The target was the fluoroacetyl-CoA-specific thioesterase-like domain-containing protein from Eubacteriales.

Target sequence: MLETGIRGEAKEVVSESNSAQAMKSGELKVYATPSMIALMEQAAYKSVAAELEEGKGTVGTLMNVSHISATPLGMEVTAKSELVEIDRKRLVFKVEAFDERGRIGEGTHERFMIDNEKFQEKANNK

Starting minibinder sequence: SEIERMERWYDEENGLAYIDIVFRSGRVVQYGEPADESPEETLESMVSRAVRDLPEYADEIREQFLGES

In silico complex, binder last:
Amino acid sequence: MLETGIRGEAKEVVSESNSAQAMKSGELKVYATPSMIALMEQAAYKSVAAELEEGKGTVGTLMNVSHISATPLGMEVTAKSELVEIDRKRLVFKVEAFDERGRIGEGTHERFMIDNEKFQEKANNK
Amino acid sequence: SEIERMERWYDEENGLAYIDIVFRSGRVVQYGEPADESPEETLESMVSRAVRDLPEYADEIREQFLGES
Repeated sequence: MLETGIRGEAKEVVSESNSAQAMKSGELKVYATPSMIALMEQAAYKSVAAELEEGKGTVGTLMNVSHISATPLGMEVTAKSELVEIDRKRLVFKVEAFDERGRIGEGTHERFMIDNEKFQEKANNK
Repeated sequence: SEIERMERWYDEENGLAYIDIVFRSGRVVQYGEPADESPEETLESMVSRAVRDLPEYADEIREQFLGES
């Protein structure tokens, strides 16, 4: 059963490999905005995975977030999601991210329900 | 009623049948099953799951999707 109110969570530690410098999204050794976005996506898509039929998944279609605070190397970051809207195959999540000092980002994320094999095959045959 | 609308729909691309129950509060509950050779059995299965999970709405759900009273 897929239902609004489903929550997800994902965590990682800030390192050189997920820094803005390493991701080529900036020059500083701080947590990269694209890394935060990826962690928010991970929280969201995993949160609904068990409620989908076997072989079905979701793909991201929109990310509208602010990254409002920098996080140094060595800190843990937590992304949180909540499924707030279901419109047939369109899923809308509220997403947030936190470091050890507080909230560092927030916004909305949209995903679309797909058949994993069919979607991958279409992408490969583009 | 606390239910705003209930819909049956079919995802032809992915071969899935769905029912959505949308509440006036904004709560949504969705049941999906593989669409097989028996659309009536698939609908009855999804309705059975919904009624089990939402027993306080069972009569409304059955009436909407199966025409039962």

All structures and outcomes described here were computed predictions, not measurements.

The first mutant carried Asp11→Thr in the binder's first strand, where the aspartate had rested against target Lys89 and formed a salt bridge with it. Predicted binding worsened sharply relative to the starting sequence, which remained the working design. The mutant could not be placed reliably on the target, possibly because a neutral threonine had no charge with which to pair the lysine.

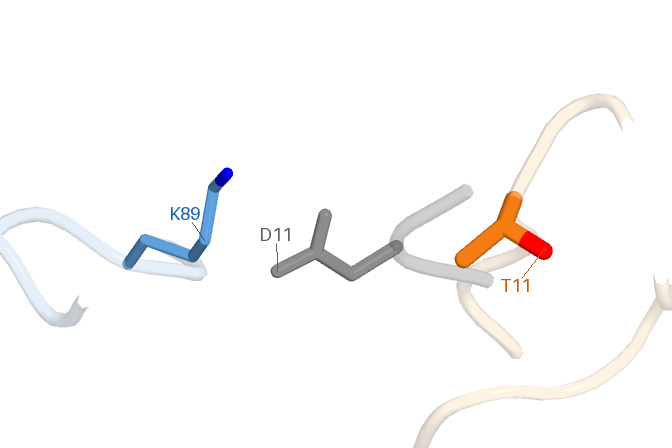
Asp11→Thr overlaid on the working design's pose, with the old side chain in gray, the new one in orange and target Lys89 in blue. In every panel, a dashed line is a polar contact in that particular model; the text counts only contacts that most of the models share.

On the same strand, Trp9→Tyr replaced an indole that had lain against target Arg88 and Lys89. This mutant was predicted to come out far behind the working design. Its binding mode was uncertain, but the smaller ring may have covered less of the long aliphatic stems of these two basic residues.

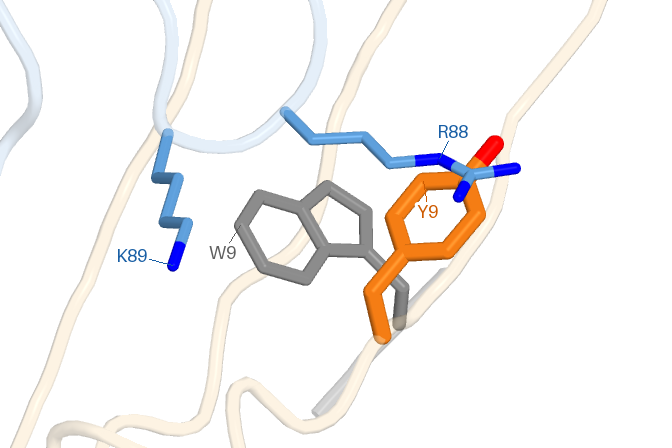
Trp9→Tyr beside target Arg88 and Lys89.

Gln30→Arg altered a third-strand residue that had touched target Leu2, shared a main-chain hydrogen bond with it, and hydrogen-bonded to the backbone of target Arg88. Binding was expected to be much weaker than that of the working design. No dependable complex emerged. Arginine plausibly fitted the glutamine's site poorly, being longer and bringing a positive charge toward an already basic loop.

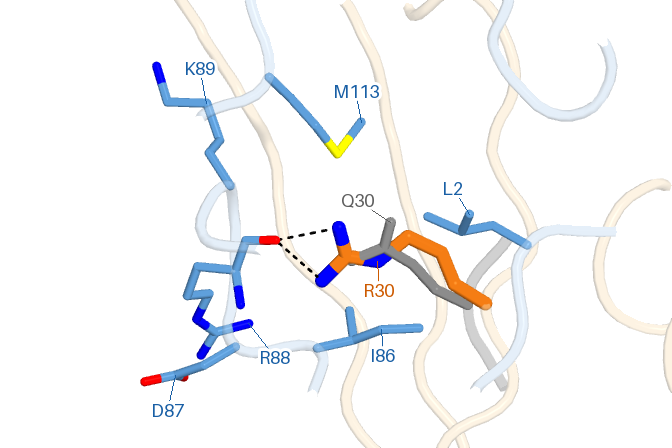
Gln30→Arg among target Leu2, Ile86, Arg88 and neighboring residues.

Asp11→Glu/Tyr18→Pro changed both the partner of target Lys89 and a second-strand tyrosine that had leaned on target Met113. What followed in the prediction was a severe impairment of binding, with no clear placement on the target. Proline lacks an amide hydrogen and may have distorted the strand, while glutamate kept the charge but extended its reach. The two effects could not be separated.

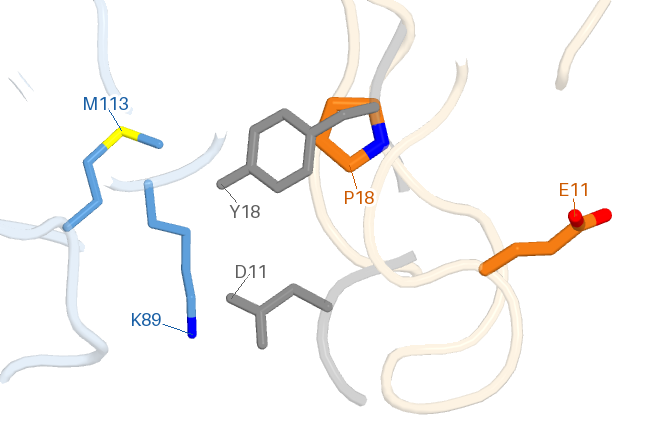
Asp11→Glu/Tyr18→Pro overlaid on the working design's pose, with target Lys89 and Met113.

Tyr31→Met exchanged a third-strand ring that had contacted target Met1 for a flexible thioether chain. The result was modelled as a looser binder than the working design. The new methionine still reached target Met1, while binder Gln30 gained packing against target Ile86 and lost it against Leu2. A broad, rigid ring probably offered target Met1 a better surface to lie on.

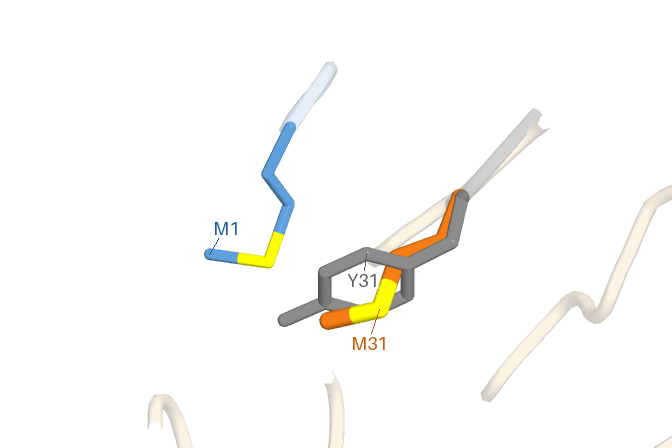
Tyr31→Met beside target Met1.

Val29→Tyr enlarged another third-strand residue, which had sat against target Met1 and Glu3. Computed binding was down by a wide margin, and the complex was poorly defined. The bulky ring may have crowded the target's N-terminal segment, whose backbone had paired with the binder residues on either side of the valine.

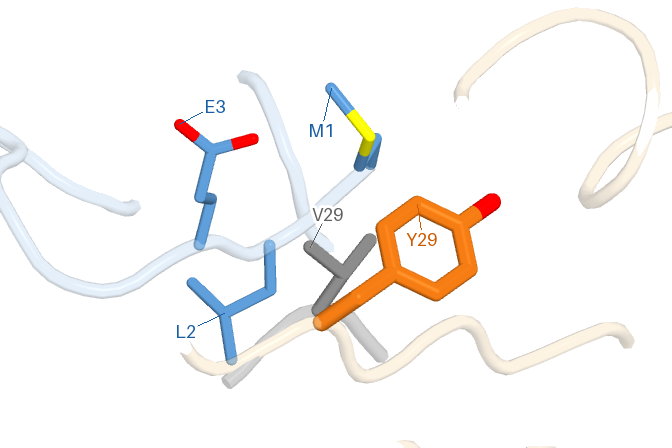
Val29→Tyr superposed on the working design's pose, with target Met1, Leu2 and Glu3.

Leu16→Val/Gln30→Trp shortened a second-strand leucine that had touched target Lys56 and replaced the glutamine bonded to target Leu2 and Arg88. Binding with this pair worsened greatly in the prediction, leaving no trustworthy contacts to examine. Valine may have fallen short of the lysine, or tryptophan may have been unable to reproduce the glutamine's polar contact, but neither replacement was examined alone.

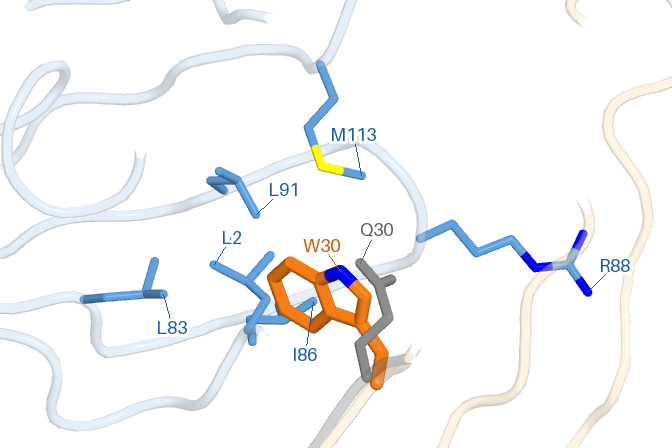
Gln30→Trp overlaid on the working design's pose, with target residues including Leu2, Ile86 and Arg88.

Glu13→Gln/Val28→Ile involved two separate parts of the interface. The loop glutamate had formed a salt bridge with target Lys122 and a backbone hydrogen bond to Lys118, while the third-strand valine had hydrogen-bonded to target Thr4 through its backbone and nestled against Thr4 and Ile86. The mutant was expected to trail the working design by a long way. It had no credible docked arrangement, and the lost charge, the added bulk or both could have been responsible.

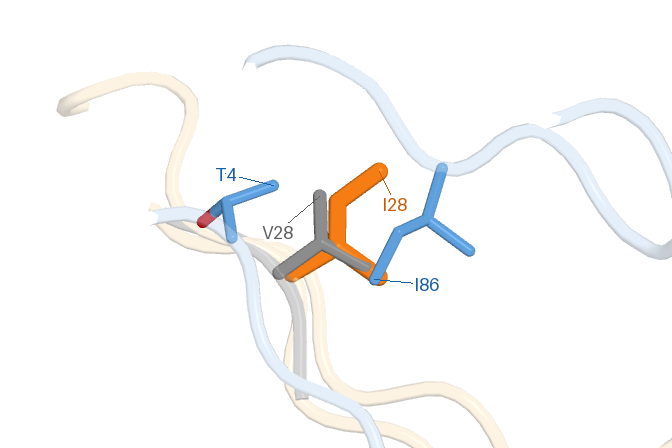
Val28→Ile superposed on the working design's pose, with target Thr4 and Ile86.

Arg27→Ala truncated the third-strand arginine that had formed a salt bridge with target Glu3. Predicted binding was far weaker than that of the working design, and the binder's position became uncertain. The charge pair may have helped to hold the target's N-terminal segment in register, although alanine's modest strand propensity could also have contributed.

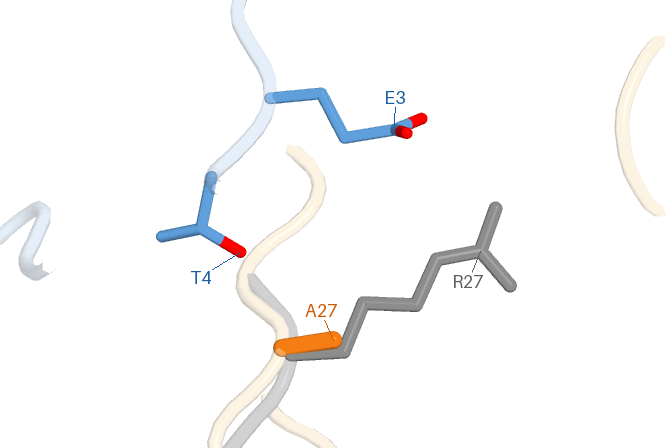
Arg27→Ala overlaid on the working design's pose, with target Glu3 and Thr4.

The binder was next changed by Leu16→Met/Pro39→Glu. The leucine had contacted target Lys56, whereas the proline, in the first helix, had made no persistent contact with the target. A predicted enhancement of binding followed, and this mutant became the working design.

Binder Met16 reached target Glu53 as well as Lys56, while Glu39 remained without a regular partner. Binder Asn14 gained packing against target Ile114 and a hydrogen bond to the backbone of Asp115, and binder Asp53 lost its close contact with target Met1. The unbranched methionine may have spread more easily along the stems of the two charged residues, and replacing proline may have suited the helix, so neither could be credited alone.

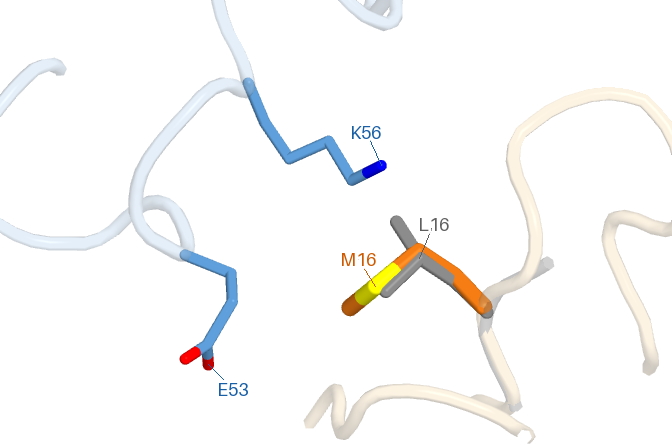
Leu16→Met beside target Glu53 and Lys56.

Asp53→Glu lengthened an acidic residue in the binder's first helix that by then only grazed target Met1. The mutant was modelled as about as tight a binder as the working design and was not retained. Glutamate made equally marginal contact, suggesting that the extra methylene added no useful packing.

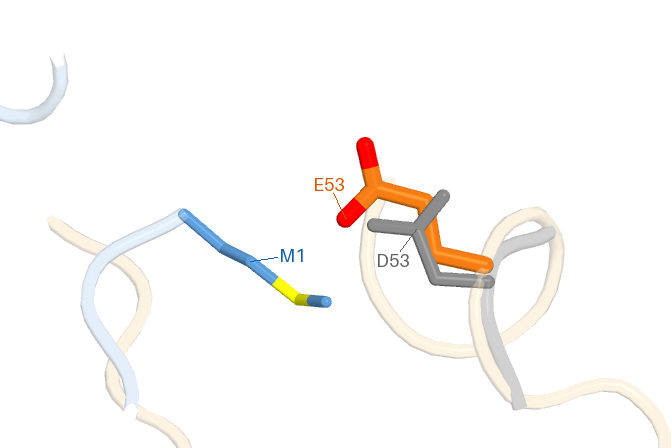
Binder Asp53→Glu near target Met1.

Glu63→Arg reversed a charge in the second helix, at a position with no sustained contact with the target. Predicted binding was up, and the replacement joined the working design. The arginine did not engage the target consistently either, so the contacts did not explain the gain.

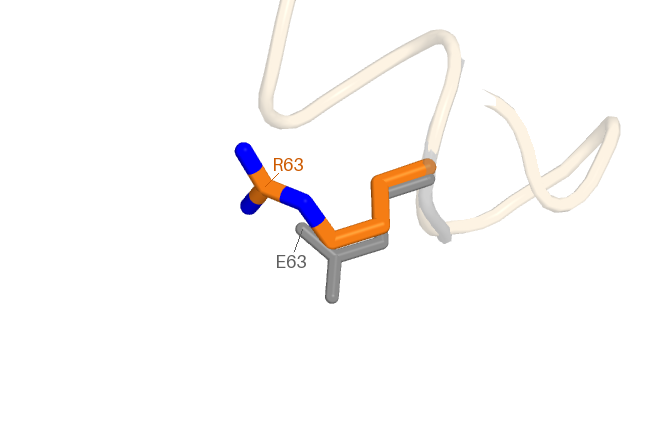
Glu63→Arg, with no target residue close enough to be drawn.

Ala17→Ser added a hydroxyl to a second-strand residue that had no regular partner on the target. Computed binding held at about the same level, and the working design kept its alanine. Serine likewise formed no lasting contact, consistent with a small change outside the binding surface.

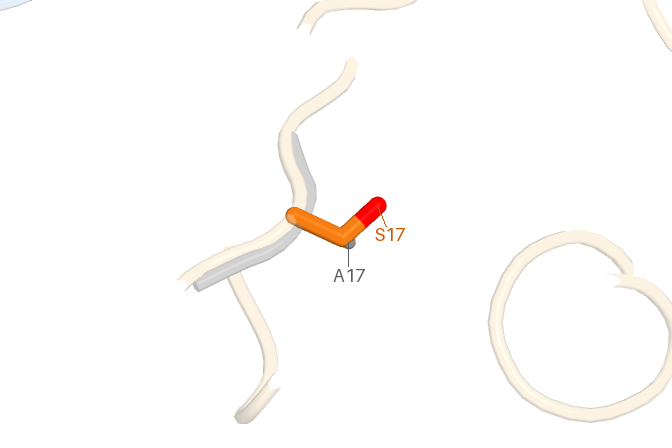
Ala17→Ser, with no target residue near enough to appear.

Tyr31→Trp enlarged the aromatic side chain lying against target Met1. This mutant was predicted to come out ahead of the working design and took its place. Tryptophan kept the contact with Met1, and binder Glu13 gained a salt bridge with target Lys89. Since methionine had fared worse than tyrosine here, the likely preference was for a broad aromatic face against Met1, although the new charge pair may also have helped.

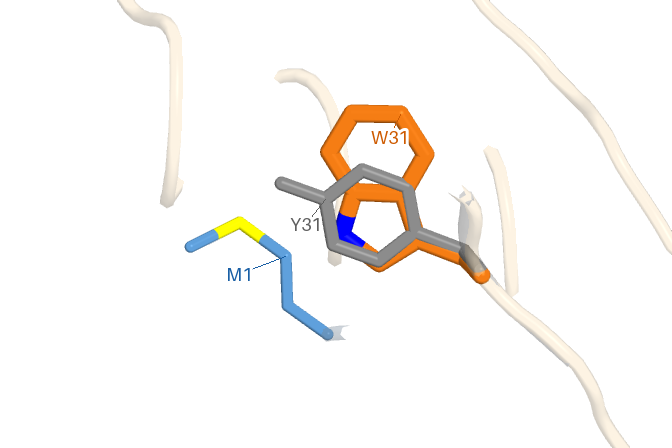
Tyr31→Trp beside target Met1.

Asn14→Tyr/Pro34→Asn combined a loop replacement with one in the third strand. Asn14 had touched target Ile114 and Asp115, bonded to the backbone of Asp115, and hydrogen-bonded through its own backbone to target Lys56. Pro34 had rested on target Glu53. Binding was expected to be weaker than that of the working design.

Tyr14 kept the Lys56 bond and the existing packing and also reached target Lys89, but it lost the hydrogen bond to Asp115. Binder Glu13 lost its salt bridge with Lys89, and Asn34 scarcely reached target Glu53. The ring may have disturbed the charge pairing around Lys89, or the proline's packing may have been missed; the double mutant could not distinguish these explanations.

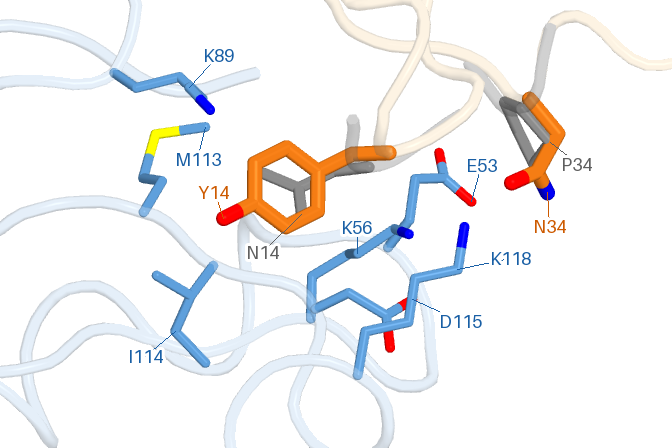
Asn14→Tyr/Pro34→Asn with target residues including Glu53, Lys56, Lys89, Ile114 and Asp115.

Trp31→Tyr/Asp53→Asn restored the original ring and neutralized the first-helix aspartate, both old residues having contacted target Met1 in the working design. The computed consequence was impaired binding. Tyr31 still lay against Met1, whereas Asn53 only brushed it. Given the earlier comparison of tyrosine and tryptophan, the smaller ring probably accounted for at least part of the decline, leaving the contribution of Asn53 unresolved.

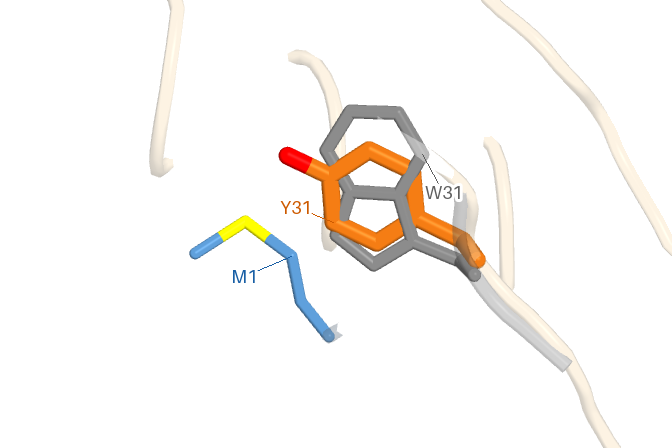
Trp31→Tyr beside target Met1.

Asp11→Asn substituted an amide for the carboxylate that had paired with target Lys89. The resulting mutant was predicted to be a far looser binder than the working design and could not be positioned with confidence. Because asparagine nearly preserved the shape of aspartate, this result, together with that for threonine, pointed to the negative charge as the important feature.

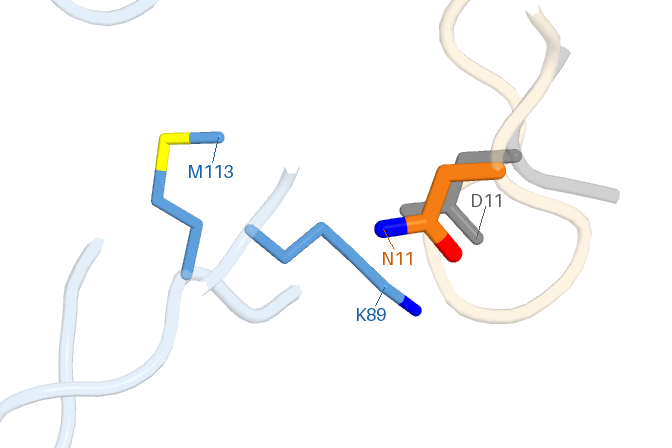
Asp11→Asn superposed on the working design's pose, with target Lys89 and Met113.

Asn14→Gln extended the loop residue that had engaged target Lys56, Ile114 and Asp115. Predicted binding was essentially flat, and the working design was unchanged. Glutamine kept the backbone hydrogen bond to Lys56 and the contact with Ile114, but traded its interactions with Asp115 for packing against target Met113. The hydrogen bond to Asp115 therefore appeared to be dispensable, or at least replaceable.

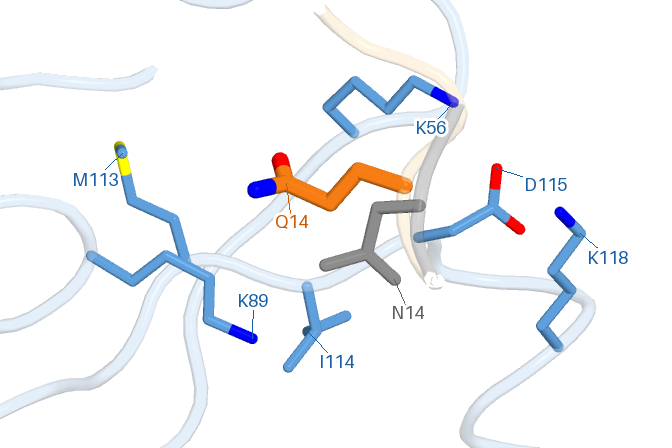
Asn14→Gln with target residues including Lys56, Met113, Ile114 and Asp115.

The best design overall carried Leu16→Met/Tyr31→Trp/Pro39→Glu/Glu63→Arg. It was predicted to bind far better than the starting design, and its interface was modelled with confidence.

Final sequence: SEIERMERWYDEENGMAYIDIVFRSGRVVQWGEPADESEEETLESMVSRAVRDLPEYADEIRRQFLGES

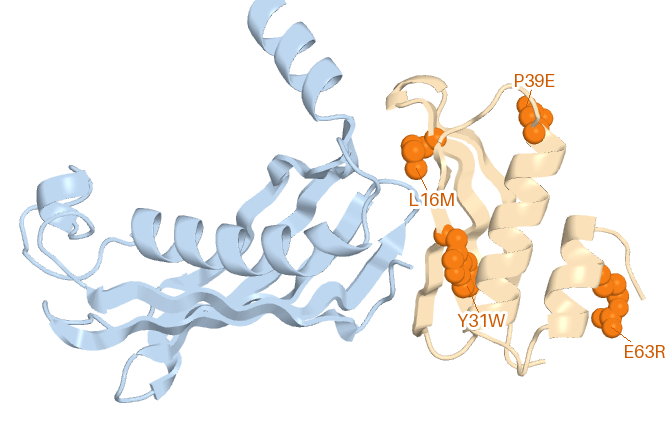
The final complex, with the target in pale blue, the binder in pale orange and the side chains that differ from the start as orange spheres.

Taken together, the predictions favored a binder whose third strand paired with the target's N-terminal segment, through backbone hydrogen bonds from Val28 and Gln30 to target Thr4 and Leu2. Along that strand, they favored a positive side chain at position 27 for target Glu3, a compact one at 29, glutamine at 30 for the backbone of target Arg88, and a large aromatic at 31 against target Met1. The target's basic Arg88 and Lys89 were best met by tryptophan at binder position 9 and aspartate at 11. Binder Glu7 and Glu13 supplied further salt bridges and Tyr18 covered target Met113, although none of the three was varied alone.

Methionine at binder position 16, spanning target Glu53 and Lys56, was favored in combination with glutamate at 39, and arginine at 63 was favored without an evident contact. There was room for either amide at position 14, either acid at 53, and alanine or serine at 17. The changes that the predictions most clearly disfavored in the binder were neutralizing Asp11, truncating Arg27, shrinking the aromatic side chains at 9 and 31, and placing a bulky ring at 29 or arginine at 30.